# Design review: a minibinder against a Pseudomonadota protein-tyrosine-phosphatase

Target phosphatase sequence: MSAQIVLPEDRPLRVLFVCTGNICRSPTAEAVARRLFAAAGLDGRVEFDSAGTHGYHVGEAPDPRAMAFAAKHGYDLSGLRARRVEVDDFARFDLLLAMDRGHHAQMLAMCPTERAHRVAMFTGFADEVADRDVPDPYYGGEDGFREVLDLCERGVRGLLGTVETGR

Starting minibinder sequence, 69 residues: QLSERLRRLREELAEAAREAIRRGRRSLFREAFFRISMEFLASDPSEEETEQLFAIFKDFDERIARALQ

In silico complex, binder last:
């Protein structure tokens, strides 16, 4: 049974995407979400950010292969910079979405118990790909970046549908 | 085997890699690659051509990382 999402009346709903380095997967999901929610007229109602479980790339722009591939498909990652997820994020964000099972476990390990319900698998919002890991494309080729983008689009469309149903 | 277009881009990226190493700034290479790949991908190349461009990135990016270690 999927969680219901009710948009706050007096502030935006805040959503965080989390992967390892915050240079490939989670910034792609953030950019896809910003564009698709804006196209649905929800850009003032939901806010997005992304972060990594590790600090290897803090301050860096996204992987340029990810940026170029996403831009070809109409998604702009170029202004994003990597950061590490912090304990305060579990208070600041209403929903924290793990790109894979490892990220999910890592977030739950650092999350205060009272906020664990905010942590979920990103792909859980897309029935056909529910609980699939979004694979790390870093050491792969073009097909890896294509798969990441496809899964990001499917997951974000599912999230958008869940938000629209809960209104 | 690389097309003539990809060979020219590889030489351009080799110069960007040398500049990044000389300046001690890996980001100079990554910025050059982003600009070149945007132009290349706009021409709707084959999957194989895109894979070849991404392999060129990986090769030079690793060389720069080793040089700046």
């Amino acid at each position: 049974m999927s969680a219901q999402i009710v948009l706050p009346e007096d502030r935006p709903l805040r959503v965080l995407f989390v992967c390892t380095g915050n240079i490939c997967r989670s910034p792609t999901a953030e950019a896809v979400a910003r564009r698709l929610f804006a196209a649905a007229g929800l850009d003032g109602r939901v806010e997005f950010d992304s972060a990594g479980t590790h600090g290897y790339h803090v301050g860096e722009a996204p992987d340029p292969r990810a940026m170029a591939f996403a831009a070809k498909h109409g998604y702009d990652l170029s202004g994003l910079r990597a950061r590490r997820v912090e304990v305060d994020d579990f208070a600041r964000f209403d929903l924290l979405l793990a790109m894979d099972r490892g990220h999910h476990a890592q977030m739950l390990a650092m999350c205060p118990t009272e906020r664990a319900h905010r942590v979920a698998m990103f792909t859980g919002f897309a029935d056909e790909v529910a609980d699939r890991d979004v694979p790390d494309p870093y050491y792969g080729g073009e097909d890896g970046f294509r798969e990441v983008l496809d899964l990001c689009e499917r997951g974000v469309r599912g999230l958008l549908g869940t938000v629209e149903t809960g209104r | 085997q690389l097309s003539e277009r990809l060979r020219r881009l590889r030489e351009e990226l080799a110069e960007a890699a040398r500049e990044a190493i000389r300046r001690g700034r890996r980001s100079l290479f990554r910025e050059a690659f982003f600009r070149i790949s945007m132009e290349f991908l706009a021409s709707d190349p084959s999957e194989e051509e895109t894979e070849q461009l991404f392999a060129i990135f990986k090769d030079f990016d690793e060389r720069i990382a080793r040089a700046l270690q």

The site spanned two helical stretches of the target and the loops beside them. One stretch ran from Pro64 to Lys72 and mixed nonpolar residues with the positive Arg65 and Lys72. The other carried Glu142, Asp143, Phe145 and Arg146, and followed a loop containing Tyr138, Tyr139, Gly140 and Gly141. The binder faced this surface with helix 2, helix 3 and the loop joining them.

The structures here were computed rather than measured, so every effect on binding should be read as a prediction. Each candidate made one substitution in the current lead, the best design up to that point, and was compared with it.

## 1. E51D

Binder Glu51, in helix 3, lay against target Gly141 and hydrogen-bonded to the Glu142 backbone, close to the negative Asp143. With aspartate here, the candidate ranked far better and became the current lead.

Asp51 kept the backbone bond and no longer sat close to Asp143, so the shorter side chain probably did the same job with less repulsion. Binder Arg30 also gained a salt bridge to target Glu60, and binder Glu47 settled against Glu142.

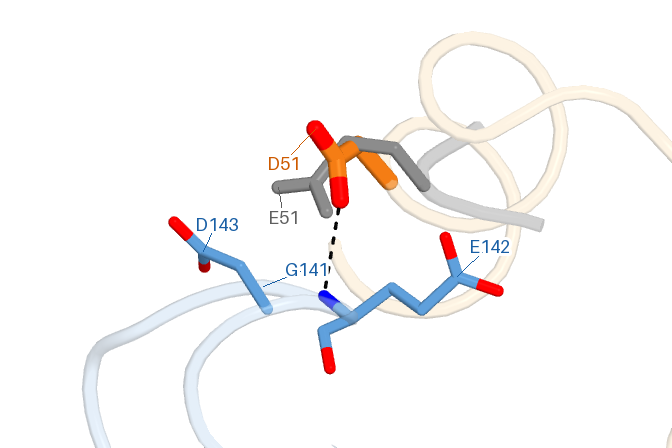
E51D, with the old side chain in gray, the new one in orange, and target Gly141, Glu142 and Asp143 in blue. These views use one predicted model apiece and draw its polar contacts as dashes; the description keeps to bonds found in a majority of the models.

## 2. E47L

Binder Glu47, in helix 3, rested on target Glu142, with its charge near those of Glu142 and Asp143. The leucine candidate was predicted to bind worse and was set aside.

Leu47 still touched Glu142 and removed the apparent repulsion, so the contacts did not explain the loss.

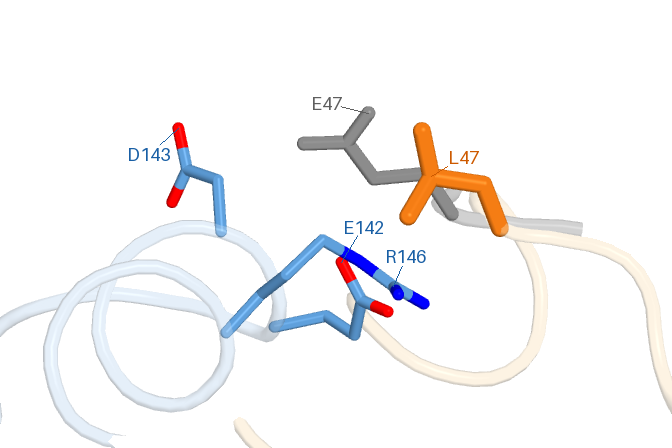
E47L beside target Glu142, Asp143 and Arg146.

## 3. F54Y

The ring of binder Phe54, in helix 3, sat among target Arg65, Gly141, Glu142 and Phe145. Tyrosine, which adds only a hydroxyl, ranked far worse.

The candidate could not be placed reliably on the target. The surrounding pocket may have lacked either the room or a hydrogen-bonding partner for the hydroxyl.

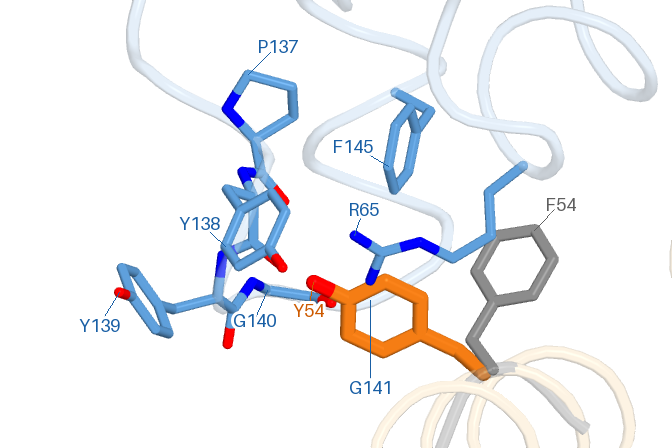
F54Y laid onto the earlier design's pose, with target Arg65, Pro137 through Gly141, and Phe145.

## 4. F57L

Binder Phe57, one turn further along helix 3, covered target Pro64 and Arg65. Replacing it with leucine gave a candidate predicted to bind far worse.

No dependable model of the complex emerged. Aromatic rings stack well on proline and arginine, and the smaller, branched leucine probably could not supply that flat face.

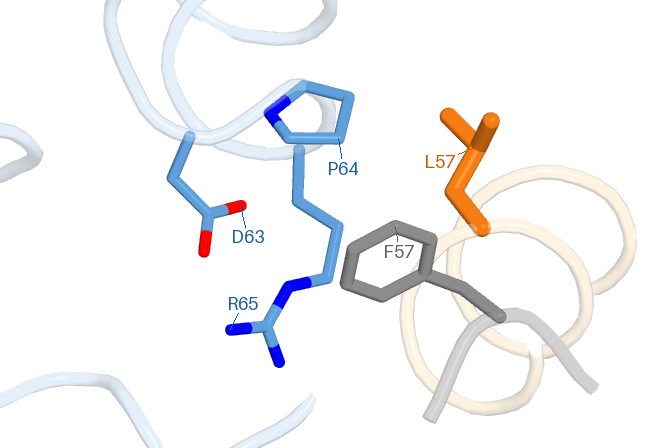
F57L near target Asp63, Pro64 and Arg65.

## 5. F33W

From helix 2, binder Phe33 met the same target pair, Pro64 and Arg65. The tryptophan candidate ranked far worse than the current lead.

Its position on the target was uncertain. Being aromatic was evidently insufficient, perhaps because the larger indole did not fit a surface shared with binder Phe57.

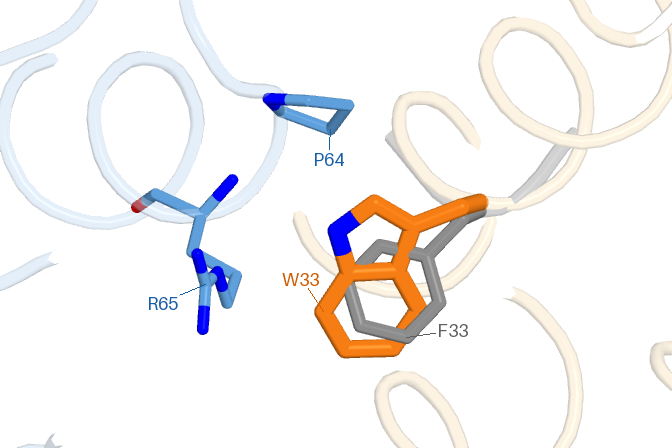
F33W with target Pro64 and Arg65.

## 6. F54M

Methionine replaced binder Phe54, the ring lodged among target Arg65, Gly141, Glu142 and Phe145. Predicted binding was far worse.

As with tyrosine, the modelling gave no trustworthy arrangement. Methionine is nonpolar but flexible, so the two results suggested that the pocket favored the particular shape of an unsubstituted phenyl ring.

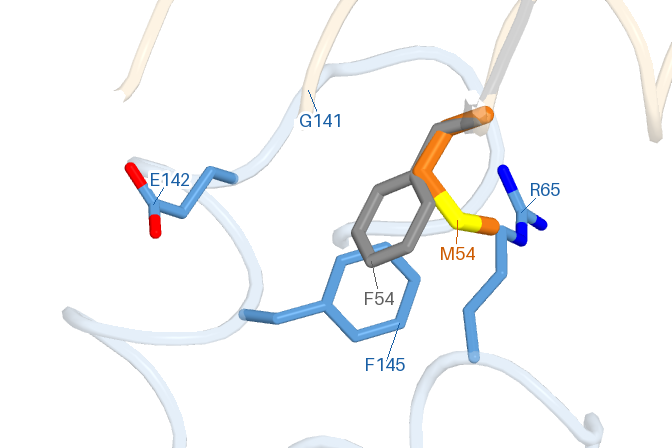
F54M laid onto the earlier design's pose, among target Arg65, Gly141, Glu142 and Phe145.

## 7. D51R

Binder Asp51 hydrogen-bonded to the backbone of target Glu142, and arginine reversed its charge beside this acidic patch. The candidate ranked far worse.

There was no reliable complex to inspect. Glu142 lay at the start of a helix, where exposed backbone NH groups favor an acceptor such as aspartate. Arginine's side chain cannot play that role, which may have outweighed any attraction to the nearby acids.

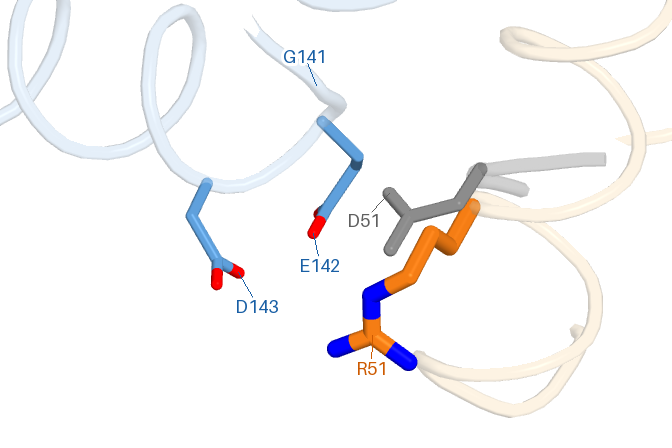
D51R beside target Gly141, Glu142 and Asp143.

## 8. D44L

Binder Asp44, in the loop between helices 2 and 3, formed a salt bridge with target Lys72. With leucine in its place, the binder was predicted to bind far worse.

Leu44 made no consistent contact with the target. Losing the charge pair was the likely cause, although aspartate may also have helped shape the loop.

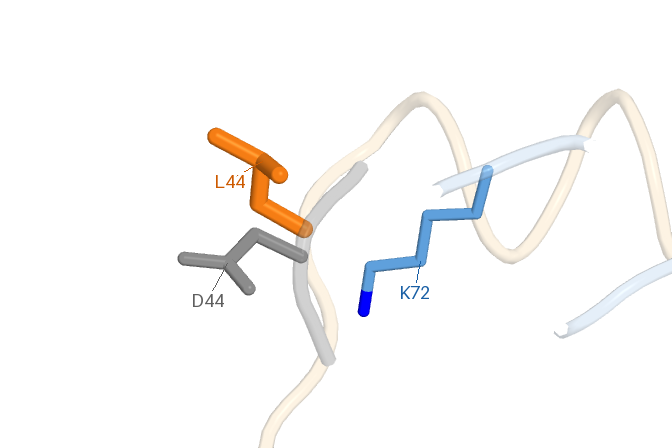
D44L and target Lys72.

## 9. K58R

Binder Lys58, in helix 3, only grazed target Arg65, Tyr138 and Tyr139. Arginine ranked better, and the substitution joined E51D in the current lead.

Arg58 lay against both tyrosines, while binder Thr50 gained a hydrogen bond to target Glu142. The flat guanidinium group suits aromatic neighbors, which probably offset its closeness to the positive Arg65. Binder Asp51 also now sat near the negative charge of Glu142.

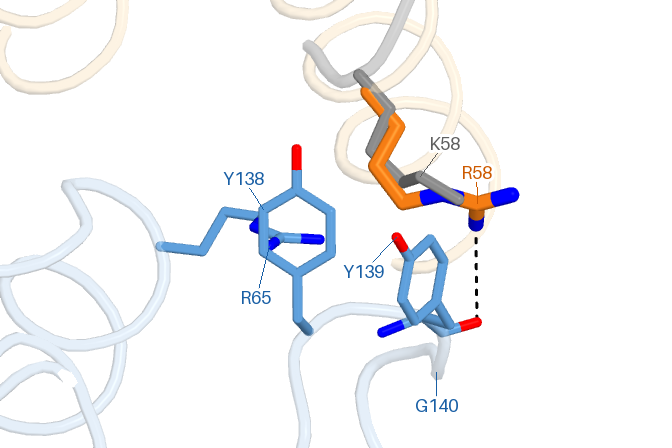
K58R with target Arg65, Tyr138, Tyr139 and Gly140.

## 10. L41W

Binder Leu41, in helix 2, rested on target Ala68. Enlarging it to tryptophan made predicted binding far worse.

Trp41 still reached Ala68, but binder Phe34 lost that residue, and binder Met38 lost both Ala68 and Ala71. The indole seemed to prop helix 2 away from the target helix. New contacts from binder Arg30 to target His57 and from Phe34 to target Pro64 did not compensate.

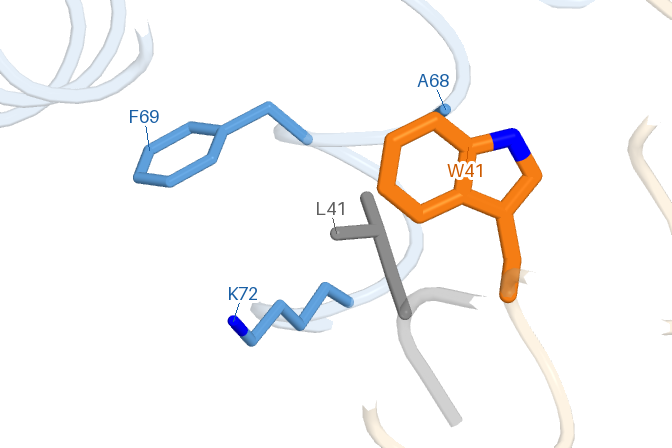
L41W near target Ala68, Phe69 and Lys72.

## 11. F34A

Binder Phe34, in helix 2, lay across target Met67 and Ala68. Trimmed to alanine, it gave a candidate that ranked worse.

Ala34 only brushed target Pro64 and Met67, and the hydrogen bond from binder Thr50 to target Glu142 disappeared. A methyl group probably buried too little of this nonpolar patch.

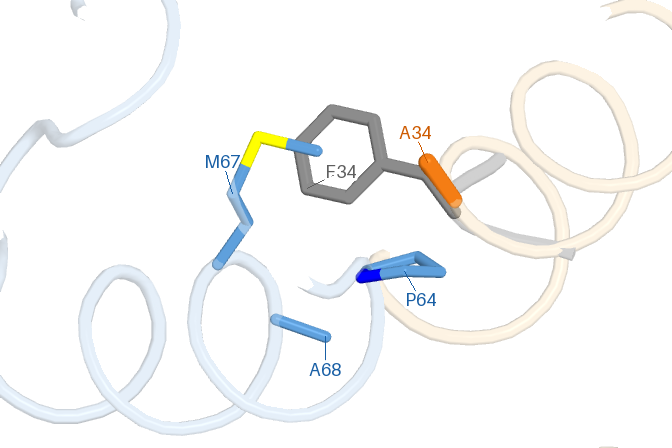
F34A beside target Pro64, Met67 and Ala68.

## 12. D51K

Lysine replaced binder Asp51, which bonded to the backbone of target Glu142 while sitting near its negative side chain. The candidate was predicted to bind far worse.

Lys51 did form a salt bridge with target Asp143. However, the backbone bond was gone, as were binder Glu47's packing and binder Thr50's hydrogen bond at Glu142. A flexible charge pair was apparently a poor exchange for a close hold on the backbone.

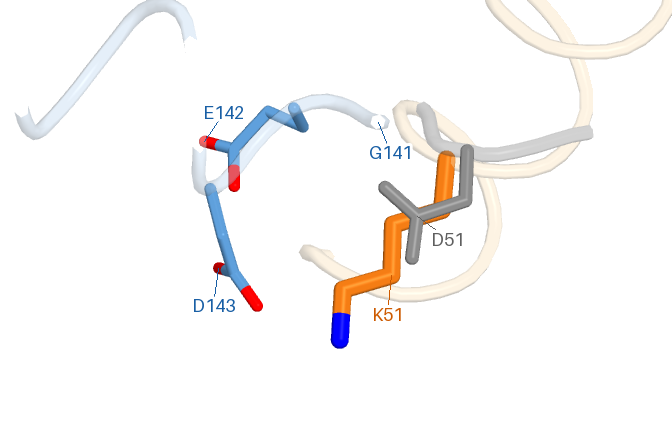
D51K with target Gly141, Glu142 and Asp143.

## 13. F54Y

Tyrosine was tried again at binder Phe54, now with Arg58 in the current lead. The original ring still contacted target Arg65, Gly141, Glu142 and Phe145. Once more the candidate ranked far worse.

Its placement remained unresolved, suggesting that the added contacts at binder position 58 had not made the hydroxyl easier to accommodate.

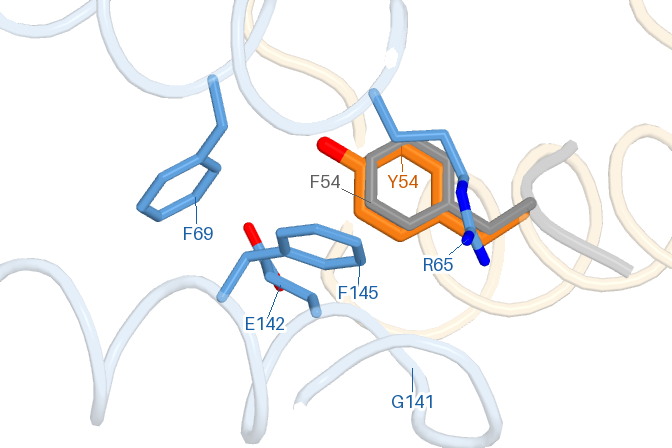
F54Y among target Arg65, Phe69, Gly141, Glu142 and Phe145.

## 14. F54W

Tryptophan put a larger ring where binder Phe54 met target Arg65, Gly141, Glu142 and Phe145. This candidate was predicted to bind far worse.

Trp54 touched the same residues, but binder Glu47 no longer rested on Glu142, and binder Thr50 lost its hydrogen bond there. The extra bulk may have displaced those neighbors. Together with tyrosine and methionine, this pointed to a pocket closely matched to phenylalanine.

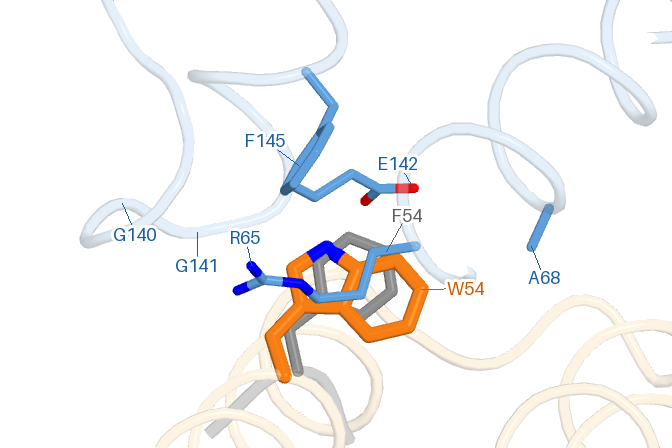
F54W with target Arg65, Ala68, Gly140, Gly141, Glu142 and Phe145.

## 15. D44W

Binder Asp44, the loop residue paired with target Lys72, was changed to tryptophan. The result ranked far worse.

The model left the binder's placement in doubt. Leucine and tryptophan differ greatly in shape, so their shared lack of a negative charge was the simplest explanation for both results.

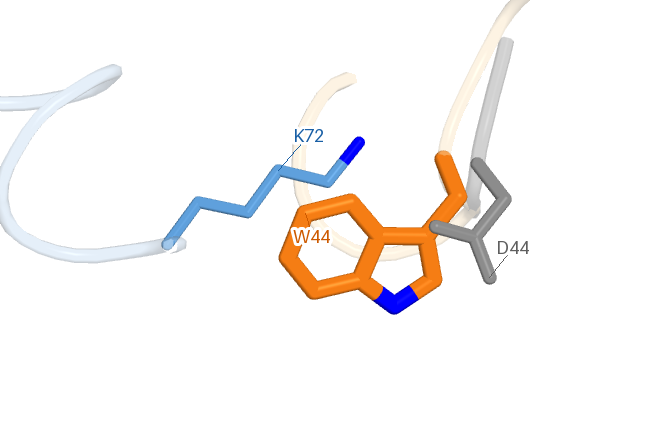
D44W laid onto the earlier design's pose, beside target Lys72.

## 16. S37A

Binder Ser37, in helix 2, made only faint contact with target Pro64 and Ala68. The alanine candidate was predicted to bind better and became the current lead, retaining E51D and K58R.

Ala37 itself just skimmed Ala68. Binder Phe34 gained contact with Pro64, while binder Thr50 lost its hydrogen bond to target Glu142. These changes explained the gain only partly. Alanine may have steadied the helix and avoided burying a hydroxyl against a nonpolar surface.

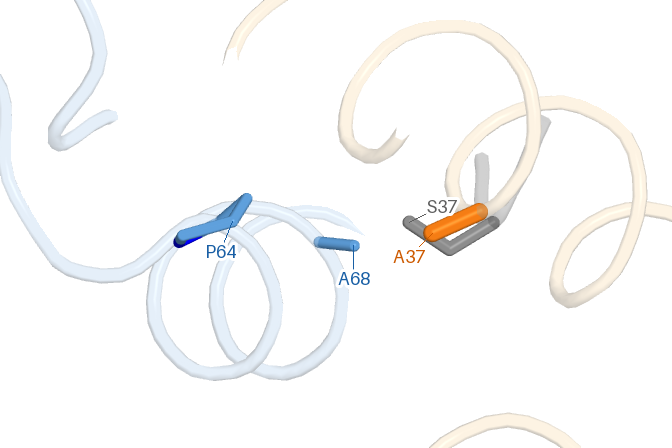
S37A near target Pro64 and Ala68.

## 17. D51P

Proline replaced binder Asp51, the helix 3 partner of the target Glu142 backbone. The candidate ranked far worse.

Pro51 leaned on Glu142 without a hydrogen bond. Binder Arg30 lost its salt bridge to target Glu60, and binder Glu47 drew away from Glu142 and Asp143, although binder Leu41 and Phe54 gained contacts with target Lys72 and Phe69, respectively. The missing acceptor probably mattered, and proline may also have strained the helix.

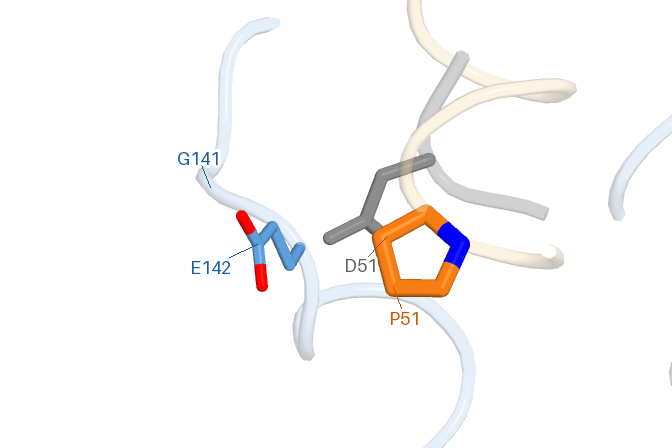
D51P beside target Gly141 and Glu142.

## 18. D51K

Lysine was revisited with Ala37 in the current lead, where binder Asp51 still held the backbone of target Glu142. Predicted binding was again far worse.

This time Lys51 formed no salt bridge and only glanced off target Gly141, Glu142 and Asp143. The results at this position all fitted a preference for a short acceptor: glutamate was longer, and the arginine, lysine and proline side chains could not accept the bond.

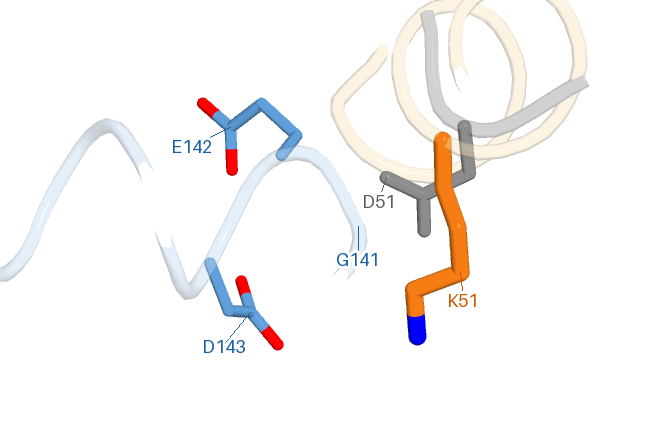
D51K near target Gly141, Glu142 and Asp143.

## 19. D61Y

Binder Asp61, in helix 3, hydrogen-bonded to target Tyr138. The tyrosine candidate ranked about the same, and the current lead was kept.

Tyr61 made only light contact with target Glu60 and Tyr138, while binder Arg30 gained packing against Glu60. Either the original hydrogen bond contributed little, or the new contacts balanced its loss.

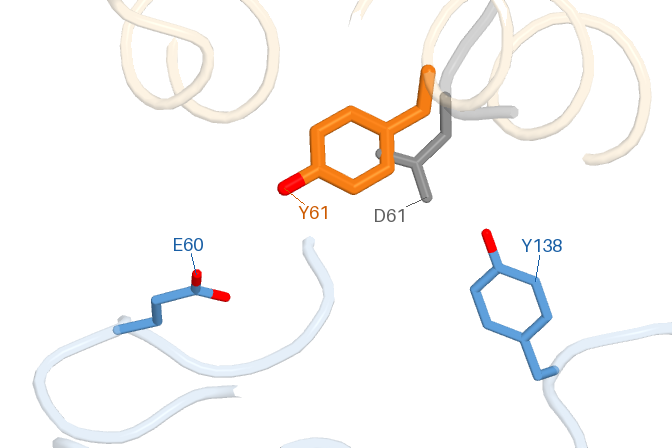
D61Y with target Glu60 and Tyr138.

## The final design

The best design was candidate 16, which carried S37A, E51D and K58R. It ranked far better than the start, and its interface was modelled with confidence.

Final sequence: QLSERLRRLREELAEAAREAIRRGRRSLFREAFFRIAMEFLASDPSEEETDQLFAIFRDFDERIARALQ

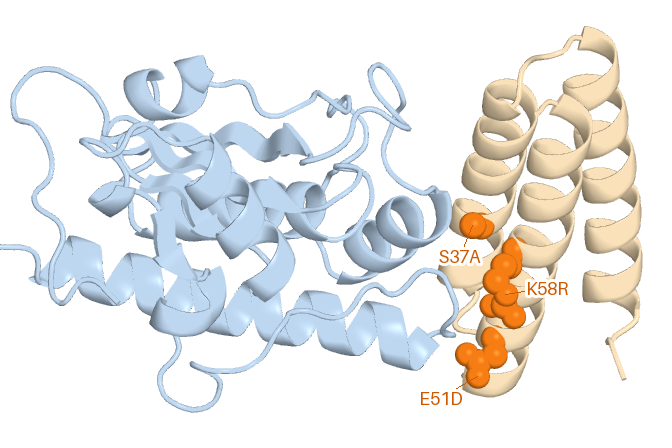
The whole final complex, with the target in pale blue, the binder in pale orange, and the side chains changed by S37A, E51D and K58R as orange spheres.

## What this target wants from a binder

The predictions favored a core of binder phenylalanines. Phe54 occupied the pocket formed by target Arg65, Glu142 and Phe145, and tolerated none of tyrosine, methionine or tryptophan. Binder Phe33 and Phe57 covered target Pro64 and Arg65, where tryptophan at 33 and leucine at 57 were each strongly disfavored. Along target Met67, Ala68 and Ala71, the models preferred a close nonpolar fit from helix 2, with phenylalanine over alanine at 34, alanine over serine at 37 and leucine over tryptophan at 41. Binder Met38 shared that face but was never varied.

Around the core, the predictions favored aspartate at binder position 51 for the target Glu142 backbone, aspartate at 44 for target Lys72, and arginine at 58 against target Tyr138 and Tyr139. Binder position 61 appeared more forgiving, on the evidence of one substitution.

The changes the predictions argued against were extra bulk in the core, nonpolar replacements for binder Asp44 or Glu47, and proline or a positive residue at position 51. Near the target's acidic Glu142 and Asp143, they favored a short side chain bonded to the backbone over a simple pairing of opposite charges.